# A nanobody against the SAM-like domain of a phage integrase

The target, the N-terminal SAM-like domain of a gammaproteobacterial phage integrase protein, poses a problem of mixed chemistry. Its helices and neighbouring loops set hydrophobic side chains among polar groups, so a binder must cover the former while replacing any hydrogen bonds to water that the latter give up. All structures and outcomes here are model predictions, not experimental results.

Target sequence: MMCKPGSPFLASIYEQMLTARYAIATINAYLYWIKFFIRYHQLRHPLSLGEAEVQQCLTFLACERRVAAKTQAQALNALVFLYKSVLQRPLGLSMAFQHSSKSPSCLVS

Starting nanobody: QVQLVESGGGLVQAGGSLRLSCAASGSIIFIFGMGWYRQAPGKQREVVATSYSGGVTSYADSVKGRFTISRDNDKNTVDLQMNNLKPEDTADYYCRAGVVTRSGGEYEYWGQGTQVTVSS

In silico complex, binder last:
Amino acid sequence: MMCKPGSPFLASIYEQMLTARYAIATINAYLYWIKFFIRYHQLRHPLSLGEAEVQQCLTFLACERRVAAKTQAQALNALVFLYKSVLQRPLGLSMAFQHSSKSPSCLVS
Amino acid sequence: QVQLVESGGGLVQAGGSLRLSCAASGSIIFIFGMGWYRQAPGKQREVVATSYSGGVTSYADSVKGRFTISRDNDKNTVDLQMNNLKPEDTADYYCRAGVVTRSGGEYEYWGQGTQVTVSS
């Protein structure tokens, strides 16, 4: 199951967020991270992915890309929104992943 | 493979009500949006109402307060309750759905339309 660039599914997320009156900056940020997540998992459709794949992507951001904590939090928020509000398949609250910090956190994991 | 079938159109006097229904059938995994569009003679097709995932709904300004969209995900249906109808609501009404199919493709489908005529 694959998710193409320019997909009607991604377009519908934009429209849903606009209708719910999200700020444009928030919509763009969320779509950026949703697309990043899809590309990270070889264009697999989010319906075929779940908590493990979200954990992997967030850990990658922390450990390989070394993004700021607020950047990883933004990615987390986008993926939580995707699974809860769009797919109606909420992520588990006990989902584990390596957290970003201003210091390298992956050296202790 | 996926088919949308509208029903509920007809002739009604101004001030009256109609309820349109659209049923999606076929090889469907997920419906990421369903909605109603309309086209009056000589005019462009316009969006009337959309029901997105998660219960978010959108309405054209001209129908707000008079029309209500509702969706039943178990039956793959979307209904449009149209109250206080006006002659300017006269149009062909079309159902639209965004679908992820069992083959894994993402497609948008349209119904064949149902005619609504509002007499003055």
């Amino acid at each position: 199951m694959m998710c193409k660039p320019g997909s009607p599914f991604l377009a519908s997320i934009y429209e849903q967020m606009l209708t719910a009156r999200y700020a444009i900056a928030t919509i763009n940020a969320y779509l950026y991270w949703i697309k990043f997540f899809i590309r990270y998992h070889q264009l697999r459709h989010p319906l075929s992915l779940g908590e493990a794949e979200v954990q992997q992507c967030l850990t990658f951001l922390a450990c390989e890309r070394r993004v700021a904590a607020k950047t990883q939090a933004q990615a987390l928020n986008a993926l939580v929104f995707l699974y809860k509000s769009v797919l109606q398949r909420p992520l588990g609250l006990s989902m584990a992943f390596q957290h970003s910090s201003k210091s390298p956190s992956c050296l202790v994991s | 493979q996926v088919q949308l079938v509208e029903s509920g159109g007809g002739l009604v006097q101004a001030g009256g009500s109609l309820r349109l229904s659209c049923a999606a059938s076929g090889s469907i995994i997920f419906i990421f949006g369903m909605g109603w569009y309309r086209q009056a003679p000589g005019k462009q097709r316009e969006v009337v109402a959309t029901s997105y995932s998660g219960g978010v709904t959108s309405y054209a300004d001209s129908v707000k307060g008079r029309f209500t969209i509702s969706r039943d995900n178990d039956k793959n249906t979307v209904d449009l309750q149209m109250n206080n109808l006006k002659p300017e609501d006269t149009a062909d009404y079309y159902c639209r759905a965004g679908v992820v199919t069992r083959s894994g493709g993402e497609y948008e489908y349209w119904g064949q339309g149902t005619q609504v005529t509002v007499s003055s």

Numbering runs sequentially along each chain, without an antibody scheme. Each variant is made from the incumbent, the best design so far, and compared with it.

## Tyr52Trp

For this binder, Tyr52Trp is predicted to help binding. Tyr52, in CDR2, lies against the target's helical Glu15, Gln16 and Thr19. Tryptophan keeps these contacts and reaches target Ser12, although binder Val56 leaves Gln16. The broader ring plausibly covers more of the helix, and this variant becomes the incumbent.

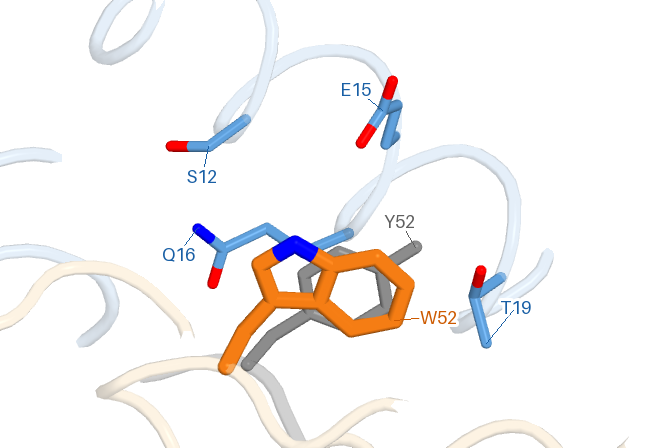
Tyr52Trp beside target Ser12, Glu15, Gln16 and Thr19, with the old side chain gray, the new one orange and the target's residues blue. Only one of the repeated predictions is pictured each time, with dashes for its possible hydrogen bonds; the text follows the consensus of the predictions, so the two can differ.

## Trp52Thr, Val100Thr and Glu106Val

With Trp52Thr, Val100Thr and Glu106Val, the modelled bond with the target is far weaker than in the incumbent, and no reliable complex emerges. The mutations remove the CDR2 ring, put a CDR3 hydroxyl beside target Met1 and Leu47, and delete the carboxylate that hydrogen-bonds to target Ser7, His45 and the Phe9 backbone. Any could be responsible.

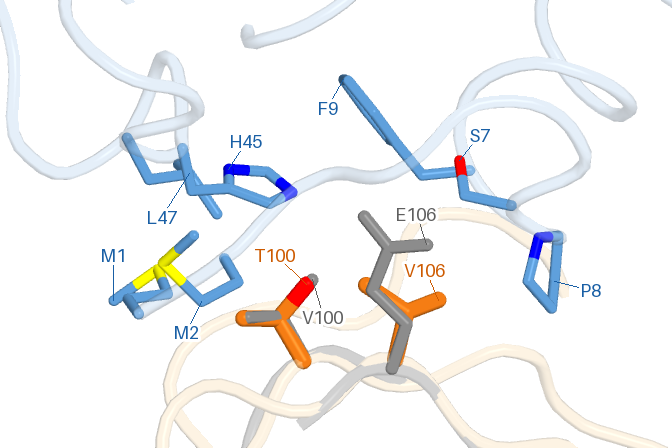
Glu106Val and Val100Thr, laid onto the earlier pose, near target Met1, Ser7, Phe9, His45 and Leu47.

## Glu106Asp

The Glu106Asp mutant is expected to bind far less avidly than the incumbent, and its placement is uncertain. Aspartate keeps the charge but is one methylene shorter. In this background, it may struggle to reach target Ser7, His45 and the Phe9 backbone together.

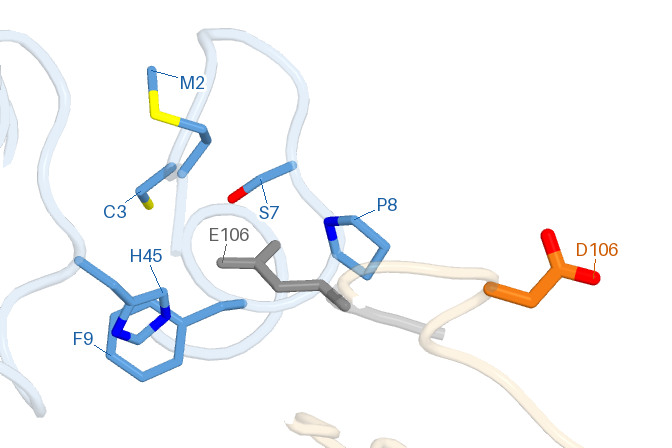
Glu106Asp, laid onto the earlier pose, near target Ser7, Phe9 and His45.

## Phe32Ser

Phe32Ser is flagged for a large predicted affinity loss. Phe32, in CDR1, rests against target Pro8, Phe9 and Ser12. A small, polar serine probably leaves that largely hydrophobic patch uncovered, and the binder finds no dependable position.

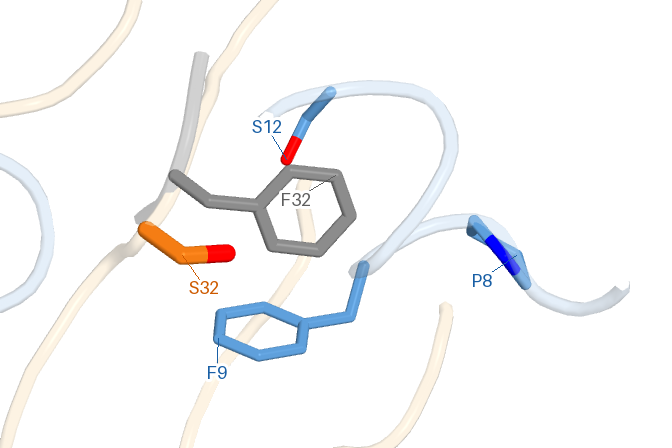
Phe32Ser beside target Pro8, Phe9 and Ser12.

## Trp52Tyr, Ser53Thr and Glu106Asp

Together, Trp52Tyr, Ser53Thr and Glu106Asp are predicted to help binding, and all three are carried forward. The restored tyrosine gives up target Ser12 and Thr19 but hydrogen-bonds to Glu15. Thr53 keeps serine's bond to the target's Val86 backbone and adds bonds to Gln16 and the Ser85 backbone. Binder Val56 trades target Ala20 for Gln16, and binder Val100 gains His45.

Asp106 holds target Ser7 and the Phe9 backbone, and touches His45 without hydrogen-bonding to it. Since this mutation fares badly alone, the CDR2 changes may seat the binder in a way that accommodates the shorter acid.

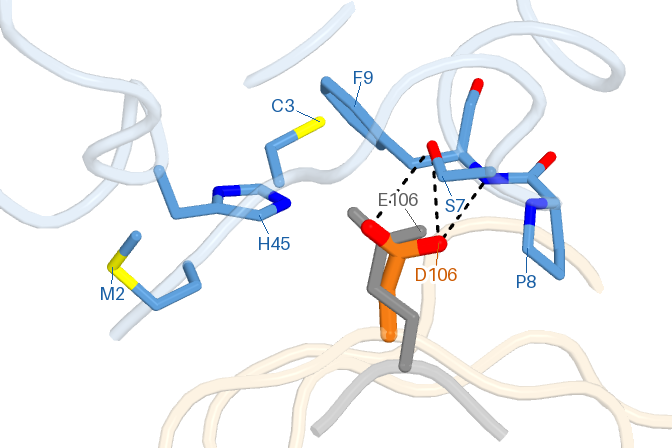
Glu106Asp beside target Ser7, Pro8, Phe9 and His45.

## Phe32Tyr, Thr53Ser, Gly98Phe and Glu108Asp

In the variant with Phe32Tyr, Thr53Ser, Gly98Phe and Glu108Asp, computed binding is much weaker, with no trustworthy arrangement of the chains. A hydroxyl is added near target Pro8 and Phe9, and position 53 loses its methyl. In CDR3, a ring replaces a glycine with no lasting target contact, and the acid against target Pro8 shortens. Their effects cannot be separated.

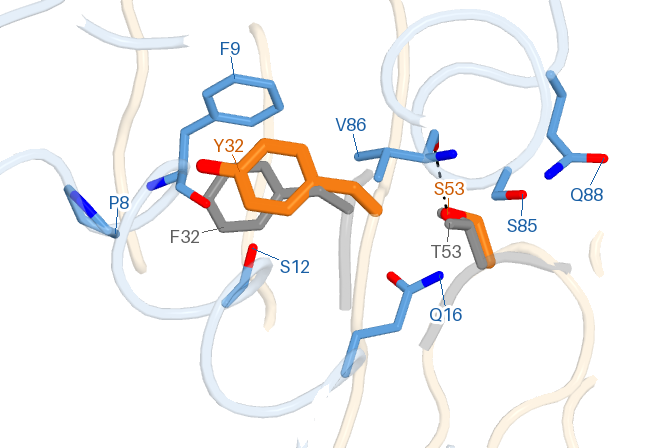
Thr53Ser and Phe32Tyr among target Pro8, Phe9, Ser12, Gln16, Ser85 and Val86.

## Thr101Ile

The Thr101Ile mutant should, by prediction, bind much less avidly than the incumbent. Thr101, in CDR3, only grazes target Met1, so its contacts do not explain why this variant lacks a credible complex.

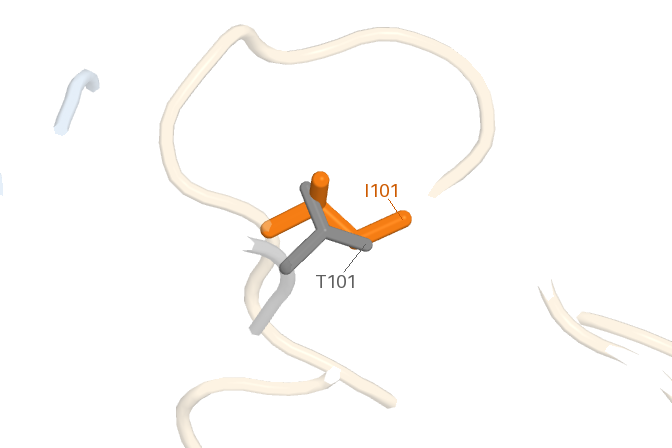
Thr101Ile, laid onto the earlier pose, with no target residue close enough to be drawn.

## Gly104Tyr

Gly104Tyr draws a flag for a steep loss of computed affinity, and its docking is unresolved. Gly104 makes a backbone-to-backbone hydrogen bond with target Met2. Glycine permits close approaches and unusual backbone angles, either of which tyrosine could deny this part of CDR3.

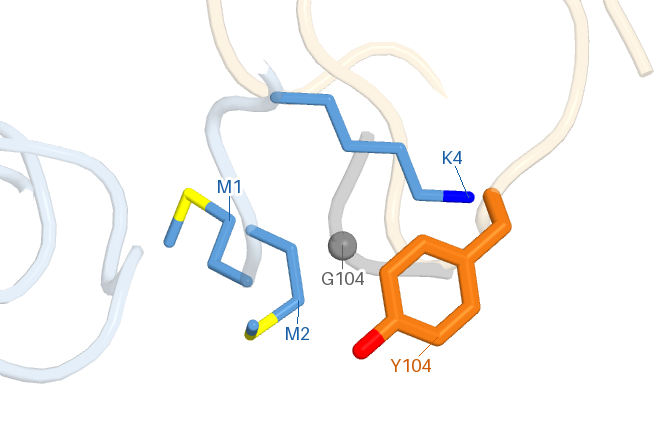
Gly104Tyr, laid onto the earlier pose, near target Met1, Met2 and Lys4.

## Phe30Met, Tyr52Thr and Ser58Tyr

Phe30Met, Tyr52Thr and Ser58Tyr are together predicted to hinder binding severely, leaving no convincing interface. A flexible chain replaces the CDR1 ring against target Leu47 and Leu87, the ring that bonds to target Glu15 disappears, and CDR2 gains bulk near Thr19. Losing both original aromatics is a plausible cause, though none of the mutations is isolated.

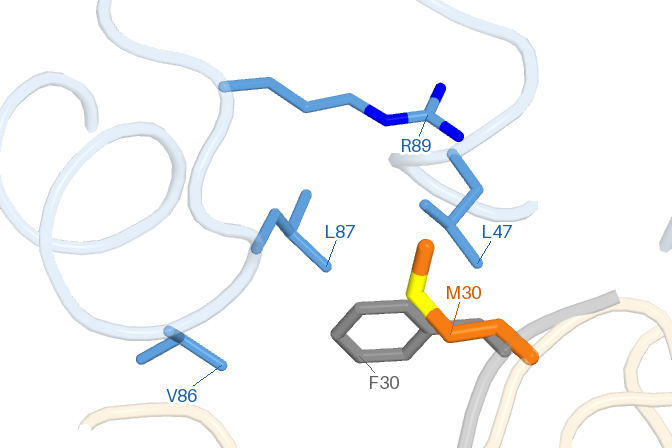
Phe30Met, laid onto the earlier pose, near target Leu47, Val86 and Leu87.

## Gly105Trp

In the Gly105Trp variant, the predicted bond with the target is weaker than in the incumbent. Glycine merely brushes target Met2, whereas tryptophan settles against Phe9, Ile38 and His45. Elsewhere, binder Phe32 gains a backbone hydrogen bond to target Ser12, and Thr53 meets Val86.

However, binder Asp106 loses its packing with Phe9 and His45 while gaining some with Ser7, and binder Val100 leaves Met1. The indole seems to compete with its own loop for the same surface, so its new contacts come at a price.

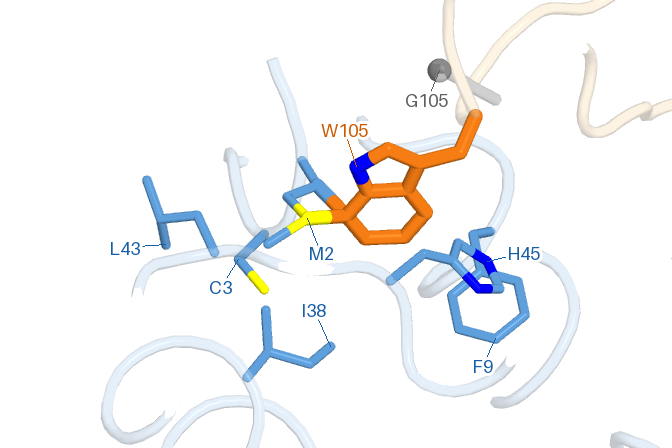
Gly105Trp beside target Met2, Phe9, Ile38 and His45.

## Phe32Trp

The Phe32Trp mutant is expected to bind far less avidly, and it has no well-defined binding mode. Tryptophan keeps an aromatic face for target Pro8 and Phe9 but may be too large. Taken with the serine result, this suggests a space closely fitted to phenylalanine.

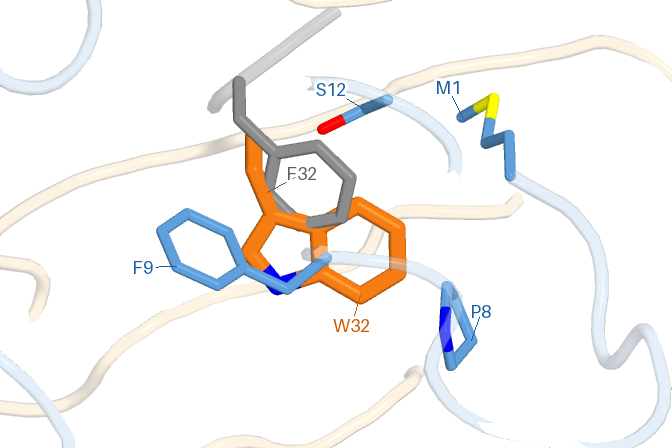
Phe32Trp beside target Met1, Pro8, Phe9 and Ser12.

## Tyr52Thr, Thr53Gln, Thr101Asp and Glu108Tyr

The set Tyr52Thr, Thr53Gln, Thr101Asp and Glu108Tyr is flagged for a major predicted affinity loss, with its position on the target in doubt. CDR3 gains a charge near target Met1 and exchanges another for a ring at Pro8. The CDR2 changes may matter more, since they replace the groups bonded to target Glu15, Gln16, Ser85 and Val86.

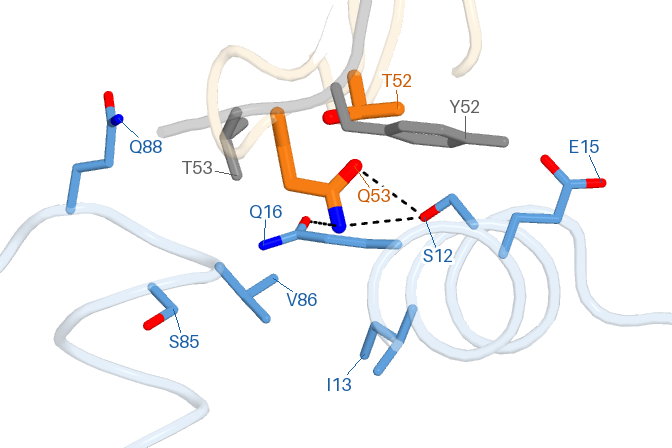
Thr53Gln and Tyr52Thr near target Glu15, Gln16, Ser85 and Val86.

## Ser58His, Thr101Ile, Ser103Asn and Glu108Ile

For this binder, Ser58His, Thr101Ile, Ser103Asn and Glu108Ile are jointly predicted to help binding, and the variant becomes the incumbent. His58 and Ile101 only skim target Thr19 and Met1 respectively, like their predecessors, and position 103 still has no lasting contact. Ile108 keeps the contact with target Pro8, whose nonpolar ring may suit it better than glutamate.

The backbones of binder Phe32 and Thr53 gain hydrogen bonds to target Ser12 and Gln16 respectively, while binder Asp106 loses some packing against His45. No single mutation can be credited, and the contacts do not show why Ile101 is now tolerated.

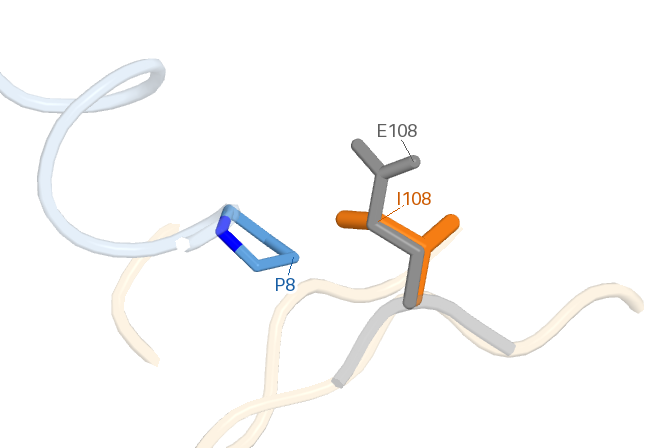
Glu108Ile beside target Pro8.

## Tyr52Glu

With Tyr52Glu, the modelled bond is far weaker than in the incumbent, and no clear complex forms. The mutation removes the ring against target Glu15 and Gln16. It also replaces a hydrogen-bond donor to Glu15 with a like charge, which probably repels it.

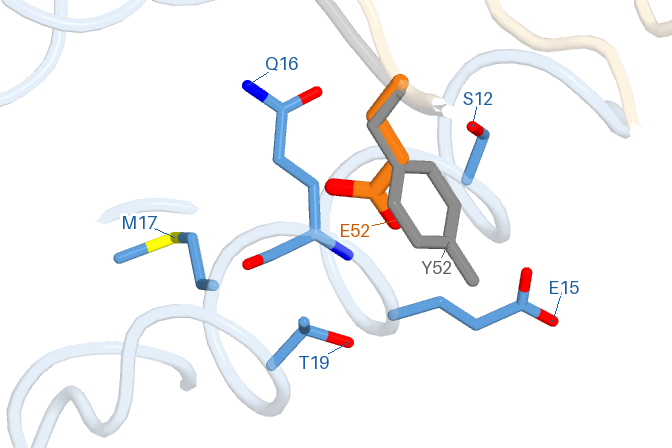
Tyr52Glu, laid onto the earlier pose, near target Ser12, Glu15, Gln16 and Thr19.

## Thr53Lys, Val100Met and Gly104Leu

The mutant carrying Thr53Lys, Val100Met and Gly104Leu is predicted to bind much less avidly and cannot be placed with assurance. Lysine replaces the compact link to target Gln16, Ser85 and Val86. Methionine lengthens the side chain against target Met1, His45 and Leu47, and leucine adds bulk near Met1 and Met2. Crowding is possible at any of these sites.

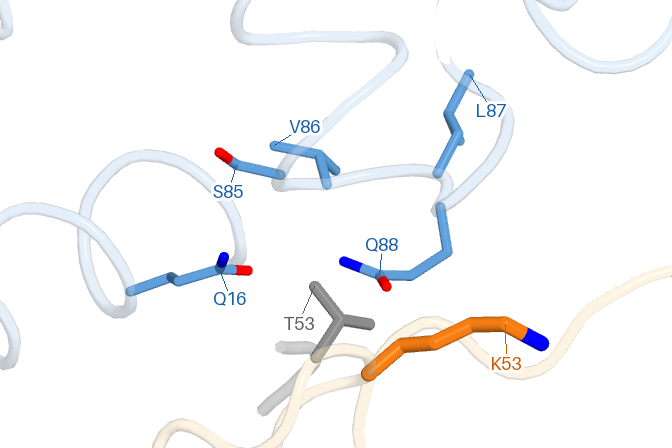
Thr53Lys near target Gln16, Ser85, Val86 and Leu87.

## Phe30Met, Tyr52Arg and Tyr107Val

Phe30Met, Tyr52Arg and Tyr107Val raise a flag for a large drop in modelled affinity, without a settled pose. Arginine could in principle pair with target Glu15, but the variant sheds rings there, at target Leu47 and Leu87, and on the fringe of Pro8. Any benefit from the charge appears insufficient.

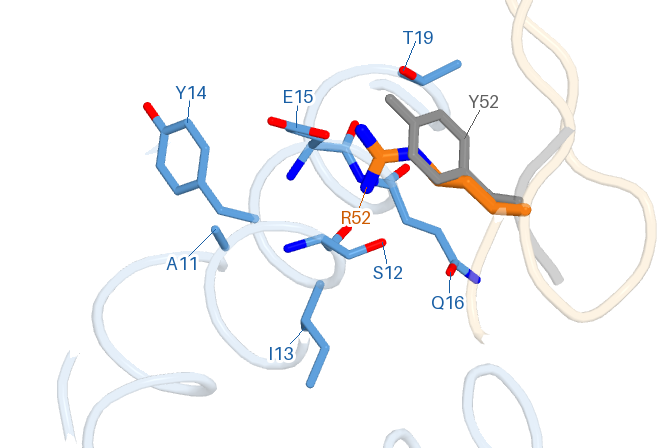
Tyr52Arg, laid onto the earlier pose, near target Ser12, Glu15, Gln16 and Thr19.

## Phe30Val

Phe30Val is predicted to hinder binding greatly, and the binder's orientation becomes uncertain. Valine is hydrophobic but probably too short to span target Leu47 and Leu87 as phenylalanine does.

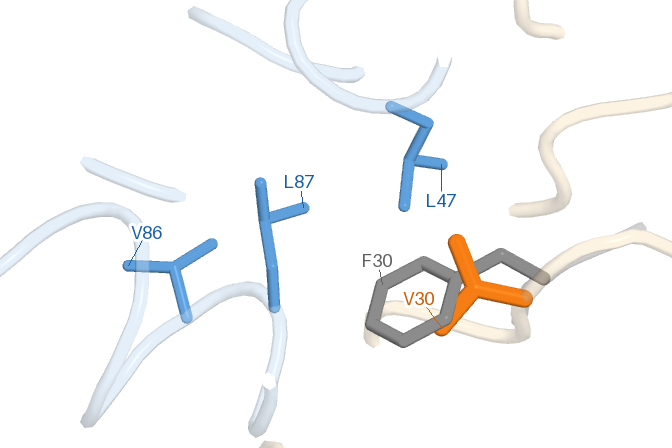
Phe30Val near target Leu47, Val86 and Leu87.

## What the target asks of a binder

The best design carries Ser53Thr, Ser58His, Thr101Ile, Ser103Asn, Glu106Asp and Glu108Ile, with tyrosine restored at 52. It is predicted to bind far better than the starting nanobody, through a confidently modelled interface.

Final nanobody: QVQLVESGGGLVQAGGSLRLSCAASGSIIFIFGMGWYRQAPGKQREVVATSYTGGVTHYADSVKGRFTISRDNDKNTVDLQMNNLKPEDTADYYCRAGVVIRNGGDYIYWGQGTQVTVSS

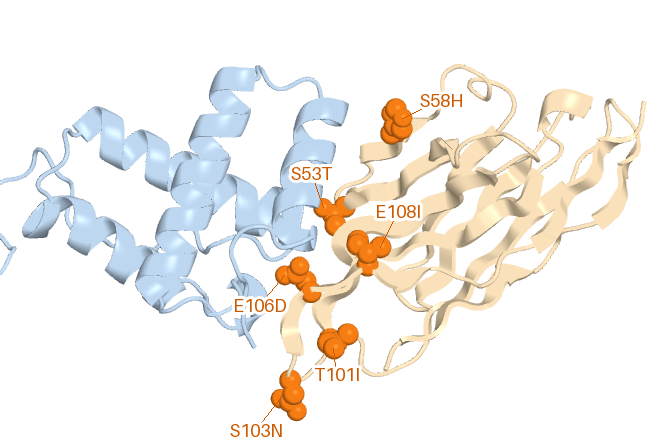
The final complex, with the target pale blue, the binder pale orange and side chains that differ from the start as orange spheres.

In CDR1, the predictions favor phenylalanine at 30, against target Leu47 and Leu87, and at 32, against Pro8, Phe9 and Ser12. In CDR2, they favor an aromatic at 52 along target Glu15 and Gln16. The best design pairs tyrosine there with Thr53, whose small polar side chain links target Gln16 to the Ser85 and Val86 backbone, while binder Val56 covers Gln16 and Thr19.

In CDR3, they favor an acid at 106 for target Ser7, His45 and the Phe9 backbone, with its preferred length depending on CDR2. The best design also places aliphatic side chains at 100, against target Met1, His45 and Leu47, and at 108, against Pro8, though neither is tested alone.

The predictions argue against shrinking the ring at 30, resizing the one at 32, placing an acid at 52, or putting large aromatics in place of the glycines at 104 and 105. They also favor judging mutations in context, since Glu106Asp and Thr101Ile each fare badly alone yet belong to the best design.